# Reading a nanobody interface on ribosomal protein bL17

Our target was the bacterial large ribosomal subunit protein bL17: MRHQKVGRKFGREKGQRRAFFKSLAAALVMHGKIKTTLPRAKSLRPYVERLVTYAKIGDKSLALRRVGAVLPKVASKKLVSVIAPKYEERKGGYTRVIKLGRRTGDAAHMAYIEFV

And our starting binder was this nanobody: QVQLVETGGGLVQPGGSLRLSCTASGFTSKNSIDNWVRQAPGKGLEWLSSIFGNGGTTLYADSVKGRFTISRDNAKNTLYLQMNSLQPDDTAVYFCAKFVIGKDGELKEYWGQGTQVTVSS

Let's get our bearings, numbering each chain sequentially rather than by an antibody scheme. The site centered on a target helix carrying Phe20, Ser23 and Leu24, which met the binder's framework and all three CDR loops. On one side, CDR2 lay against the target loop around Pro72. On the other, CDR3 ran along the target strand containing Lys35.

Nobody measured binding here; every structure and outcome came from a computed prediction. In each round, a script made one edit to the best design so far, which I'll call the template.

## CDR2 and the central helix

We began in CDR2, where F52R produced much weaker predicted binding. The binder's Phe52 had rested against target Ser23, Ala26 and Pro72, and with arginine the binder could not be placed reliably. A flexible, charged side chain probably suited that largely nonpolar patch poorly.

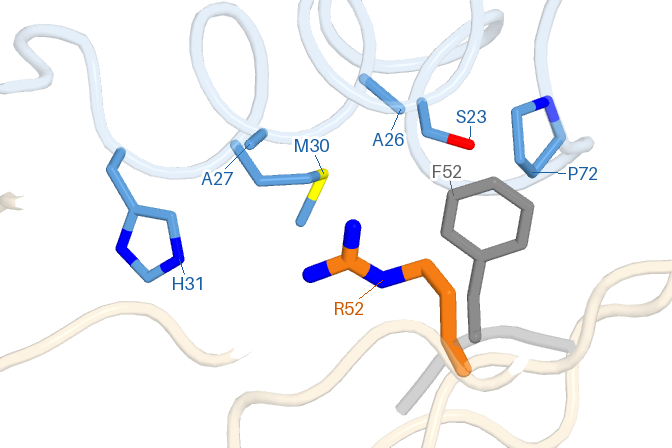
F52R, with the old side chain in gray, the new one in orange, and target residues including Ser23, Ala26 and Pro72 in blue. Each close-up shows one of several predicted models, with close polar atoms joined by dashes; the text follows the consensus of the predictions, so the two can differ.

The complex bearing T57S, also in CDR2, was predicted to be tighter, and this design became the template. Serine kept threonine's contact with target Pro72 and added a hydrogen bond to the backbone of target Lys73. Both side chains have a hydroxyl, so perhaps dropping the methyl let it find a better angle.

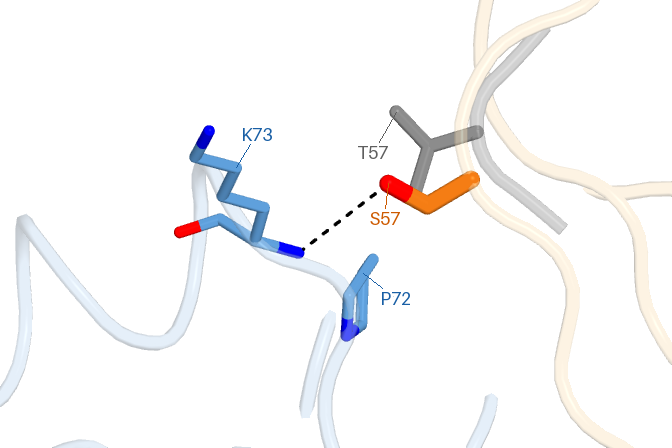
T57S beside target Pro72 and Lys73.

What happened with F99K, in CDR3, was that predicted binding fell sharply. The binder's Phe99 had covered target Phe20, Ser23 and Leu24, whereas lysine yielded no dependable arrangement of the complex. Burying a charge against that greasy helix face was presumably costly.

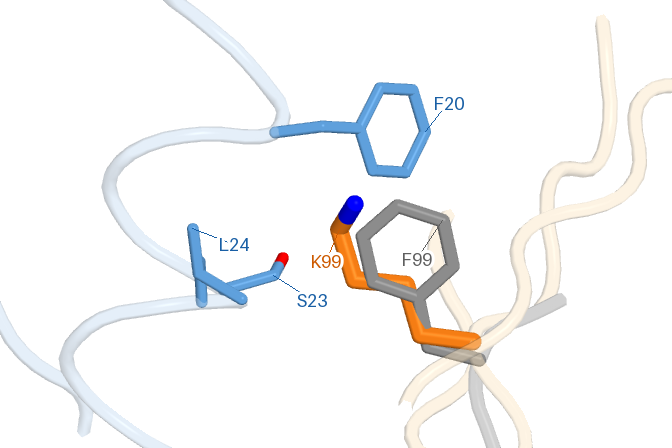
F99K with target Phe20, Ser23 and Leu24.

Back in CDR2, what S57M did, basically, was reduce predicted binding. Methionine only grazed target Pro72 and had no hydroxyl to offer the backbone of target Lys73. The binder also shifted, losing contacts with target Gln16, Ser23 and Ala27.

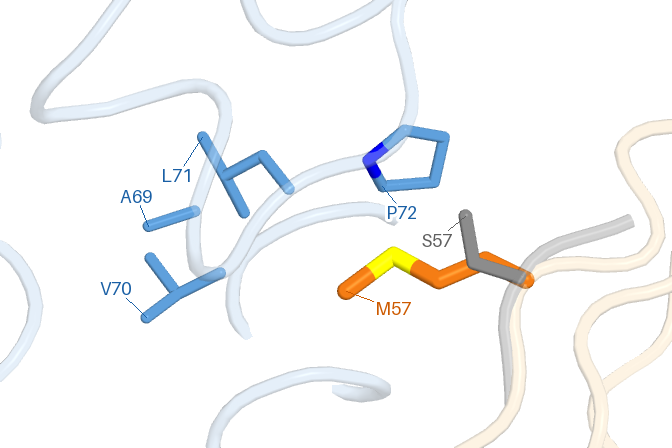
S57M near target Leu71 and Pro72, with the old binder laid onto the new pose.

With F52Q, the modelled interaction suffered badly. Where phenylalanine had sat snugly, glutamine merely brushed target Ala26, Ala27 and Pro72. Since glutamine is neutral, the trouble at this position probably went beyond charge to the loss of the nonpolar ring.

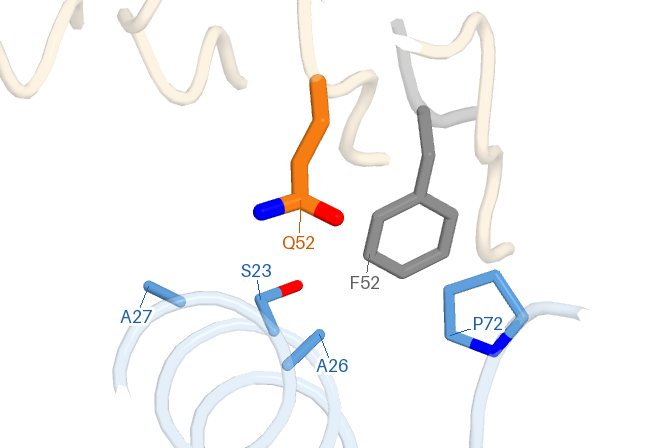
F52Q with target Ser23, Ala26, Ala27 and Pro72.

With L59D, further along CDR2, predicted binding weakened. Leucine had leaned on target Lys22, Val70 and Leu71, and aspartate traded that for a salt bridge to the same lysine. The binder moved, losing contacts with target Phe20 and Ser23. Apparently the charge pair could not repay the lost packing.

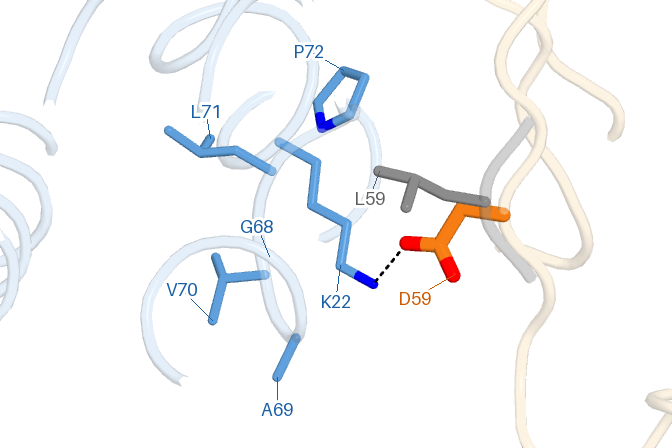
L59D with target Lys22, Val70 and Leu71.

## The strand and the nonpolar patches

What E106D produced, in CDR3, was essentially unaltered predicted binding, so the template stayed. Aspartate lay against target Lys35 as glutamate had. The binder's Asp104 lost its salt bridge to that lysine and its backbone hydrogen bond to target Tyr112, suggesting that those links mattered little.

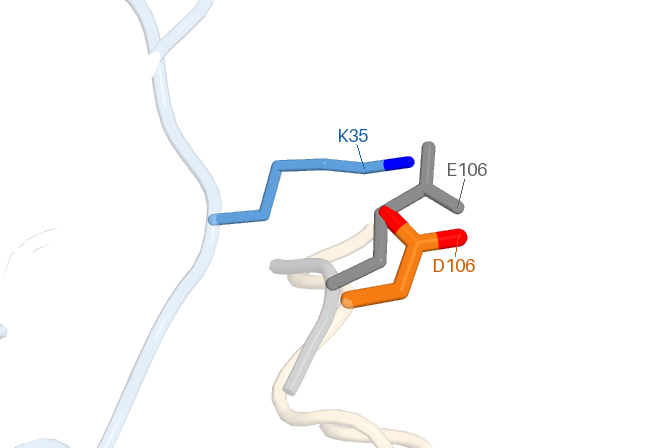
E106D beside target Lys35.

The complex bearing L59P, in CDR2, was predicted to be looser than the template's. Proline made no lasting contact, abandoning target Lys22, Val70 and Leu71. Its ring is nonpolar but folds back onto the backbone, so it probably lacked leucine's reach.

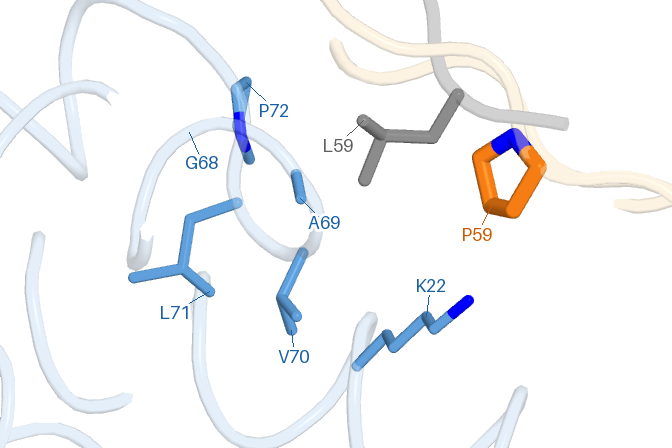
L59P with target Lys22, Val70 and Leu71.

With A97W, at the base of CDR3, computed binding went down. Alanine had touched target Phe20, and tryptophan reached target Gln16 and Ala19 as well. But the binder shifted: its Asn35 and Val37 came off target Phe20, and its Ser50 lost a hydrogen bond to target Ser23. The bulky ring seems to have displaced its neighbors.

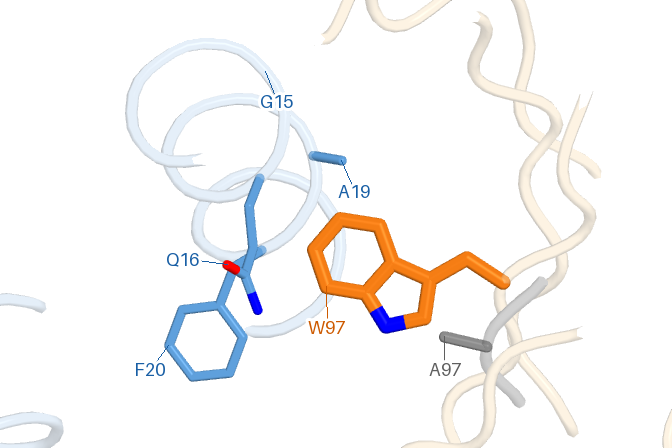
A97W with target Gln16, Ala19 and Phe20.

What E106M did was lower predicted binding. Methionine kept the contact with target Lys35 and added one with target Met110, so the contacts alone didn't explain it. Since aspartate had been tolerated, negative charge may have helped near target Lys35 and Arg103.

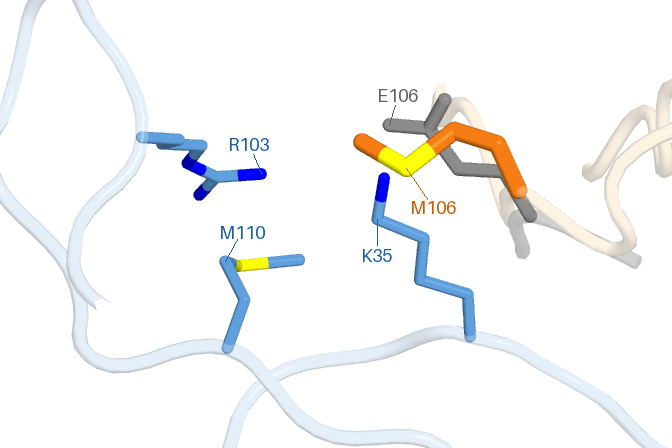
E106M with target Lys35, Arg103 and Met110.

The modelled interaction with the F99V variant suffered. Valine kept none of phenylalanine's hold on target Phe20, Ser23 and Leu24, and new contacts from the binder's Leu107 and Glu109 didn't compensate. Taken with the lysine result, this suggested a need for both size and nonpolar character.

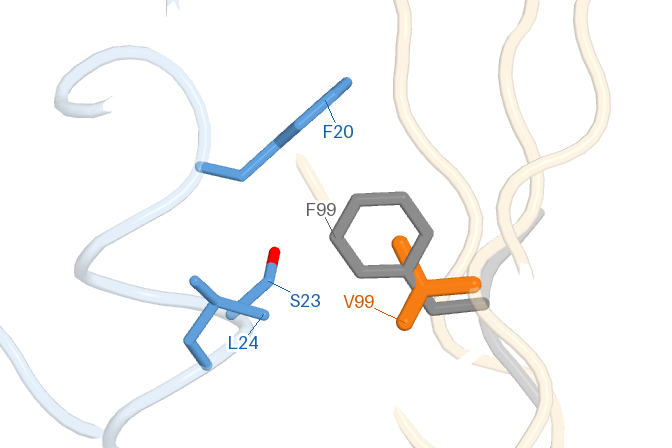
F99V with target Phe20, Ser23 and Leu24.

With G105Y, in CDR3, predicted binding improved, and the edit joined T57S in the template. Glycine had offered only a backbone-to-backbone hydrogen bond with target Lys35. Tyrosine kept it and laid its ring against target His31, Lys33 and Ile34, while the binder's Ile101 also reached that isoleucine. The added packing apparently outweighed the loss of binder Asp104's links to target Lys35 and Tyr112.

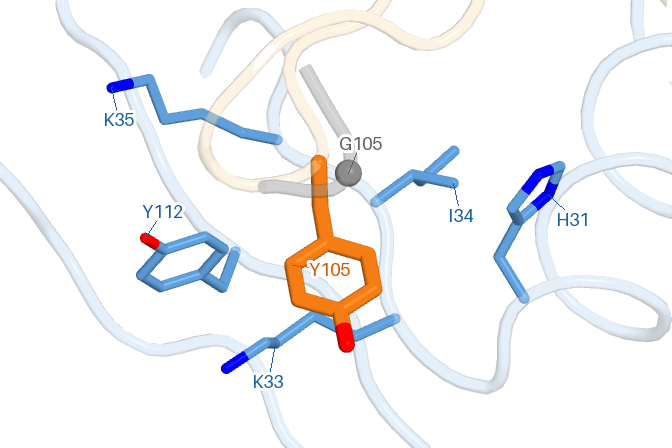
G105Y with target His31, Lys33, Ile34 and Lys35.

## The CDR2 loop and the rim of the site

What happened with G53S, in CDR2, was that predicted binding dropped. Neither residue held a contact with the target. Elsewhere, the binder's Asn31 met target His31 and its Ile101 left target Ile34, which offered no clear explanation. Possibly the loop needed glycine's backbone freedom.

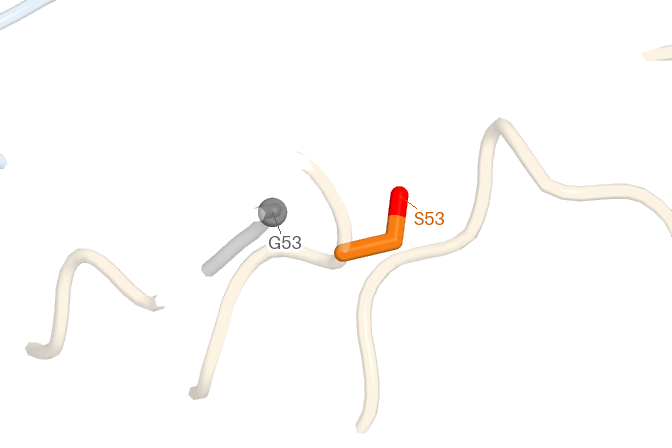
G53S, with no target residue close enough to be drawn.

What G55D did, basically, was boost predicted binding, and it too entered the template. Glycine had made no stable contact from this CDR2 position. Aspartate hydrogen-bonded to the backbone of target Lys73 and Val74 and nestled against the valine. Those residues begin a helix, where exposed backbone NH groups would plausibly welcome a carboxylate.

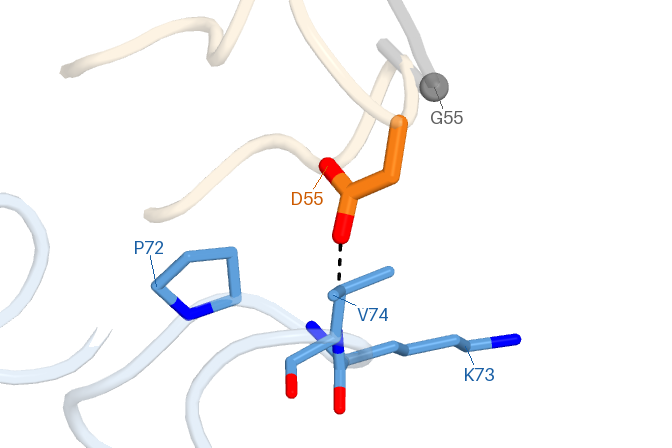
G55D with target Pro72, Lys73 and Val74.

The predicted interaction with the F52L variant suffered. Phenylalanine had spanned target Ala26 and Pro72, but leucine held only the proline. The binder's Asp55 and Ser57 also lost their hydrogen bonds to the target backbone, so the ring may have helped position the whole loop.

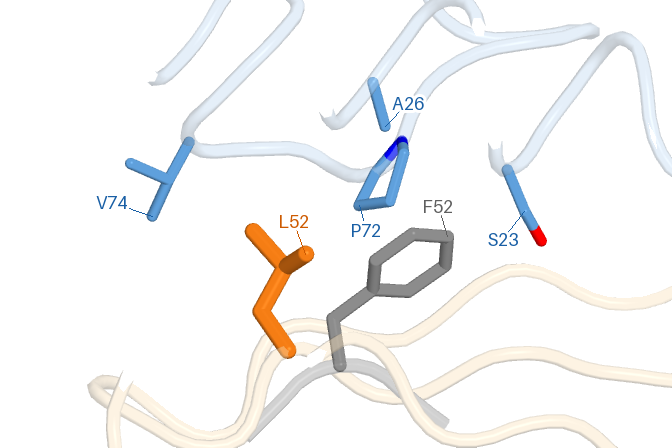
F52L with target Ala26, Pro72 and Val74.

With L59E, predicted binding weakened greatly. Glutamate touched target Pro72 in place of target Lys22, Val70 and Leu71, and contacts with target Phe10, Phe20 and Lys73 were lost elsewhere. As with aspartate, an acid seemed a poor substitute for leucine's nonpolar surface.

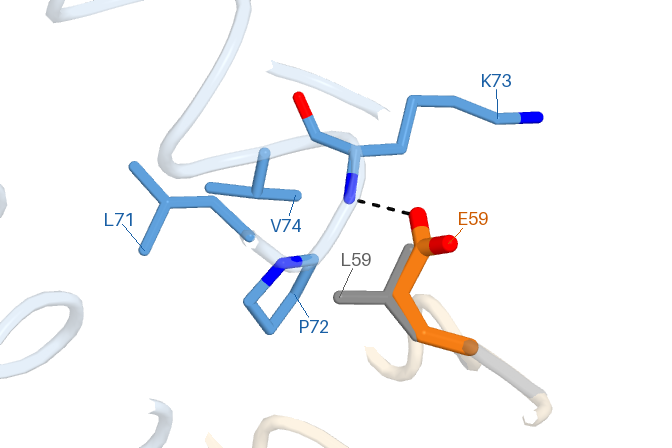
L59E near target Leu71 through Val74, with the old binder laid onto the new pose.

Over in CDR3, E109D produced about the same predicted binding and wasn't carried forward. The shorter acid preserved the salt bridge to target Arg40. The binder's Ser50 lost its hydrogen bond to target Ser23, and its Leu59 left target Lys22, at little apparent cost.

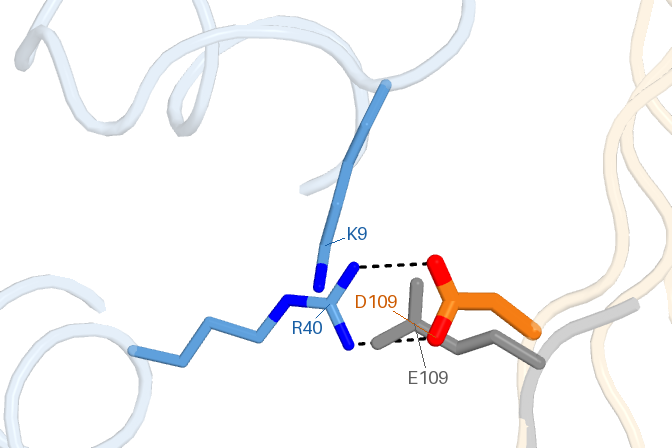
E109D with target Lys9 and Arg40.

The complex bearing D55Y was predicted to be looser. Tyrosine still touched target Val74 but gave up aspartate's hydrogen bonds, and the binder's Ser57 lost its bond to target Lys73 too. That pointed to hydrogen bonding as aspartate's main contribution.

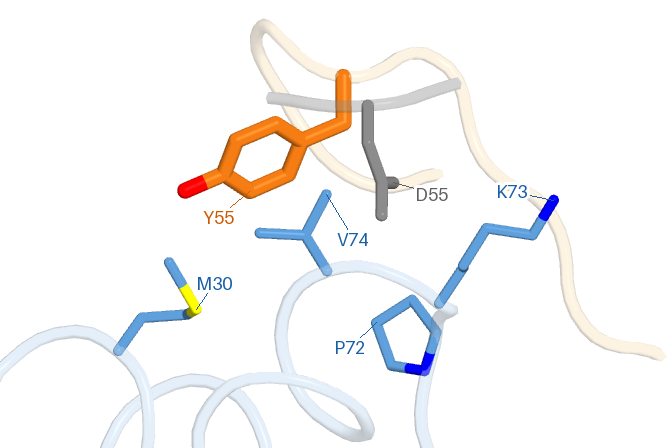
D55Y with target Pro72, Lys73 and Val74.

With S57R, computed binding went down steeply. Arginine stayed against target Pro72 but bonded to the target backbone at Gly68 instead of Lys73, while the binder's Leu45 came off target Phe10. Like methionine, it was probably too long for this spot.

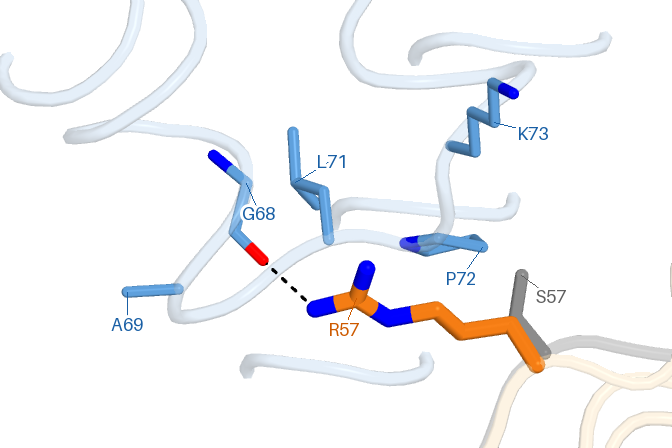
S57R with target Gly68, Pro72 and Lys73.

## The whole interface

The best design overall carried G55D, T57S and G105Y: QVQLVETGGGLVQPGGSLRLSCTASGFTSKNSIDNWVRQAPGKGLEWLSSIFGNDGSTLYADSVKGRFTISRDNAKNTLYLQMNSLQPDDTAVYFCAKFVIGKDYELKEYWGQGTQVTVSS

It was predicted to bind far better than the starting nanobody, and its interface was modelled with confidence.

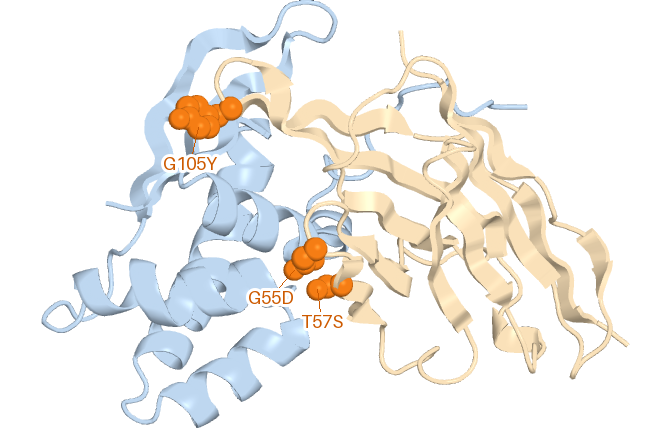
The final complex, with the target in pale blue, the binder in pale orange, and the side chains from G55D, T57S and G105Y as orange spheres.

So what did this target want? Against its central helix and the nearby loop, the predictions favored well-fitted nonpolar side chains on the binder: aromatic rings at 52 and 99, leucine at 59 and a small alanine at 97. The binder's Val37, Leu45, Trp47, Phe95 and Trp111 added framework packing, though no edit tested them.

At the edges, the predictions favored short hydrogen-bonding side chains, binder Asp55 and Ser57, facing the backbone around target Lys73, and a ring at binder position 105 against the strand. Either acid served at binder positions 106 and 109, which in the final model paired with target Arg103 and Arg40, respectively.

And what should a binder avoid? The predictions argued against charged, polar or smaller replacements at 52, 59 and 99, against bulk at 55, 57 and 97, and against giving up the glycine at 53 or the negative charge at 106.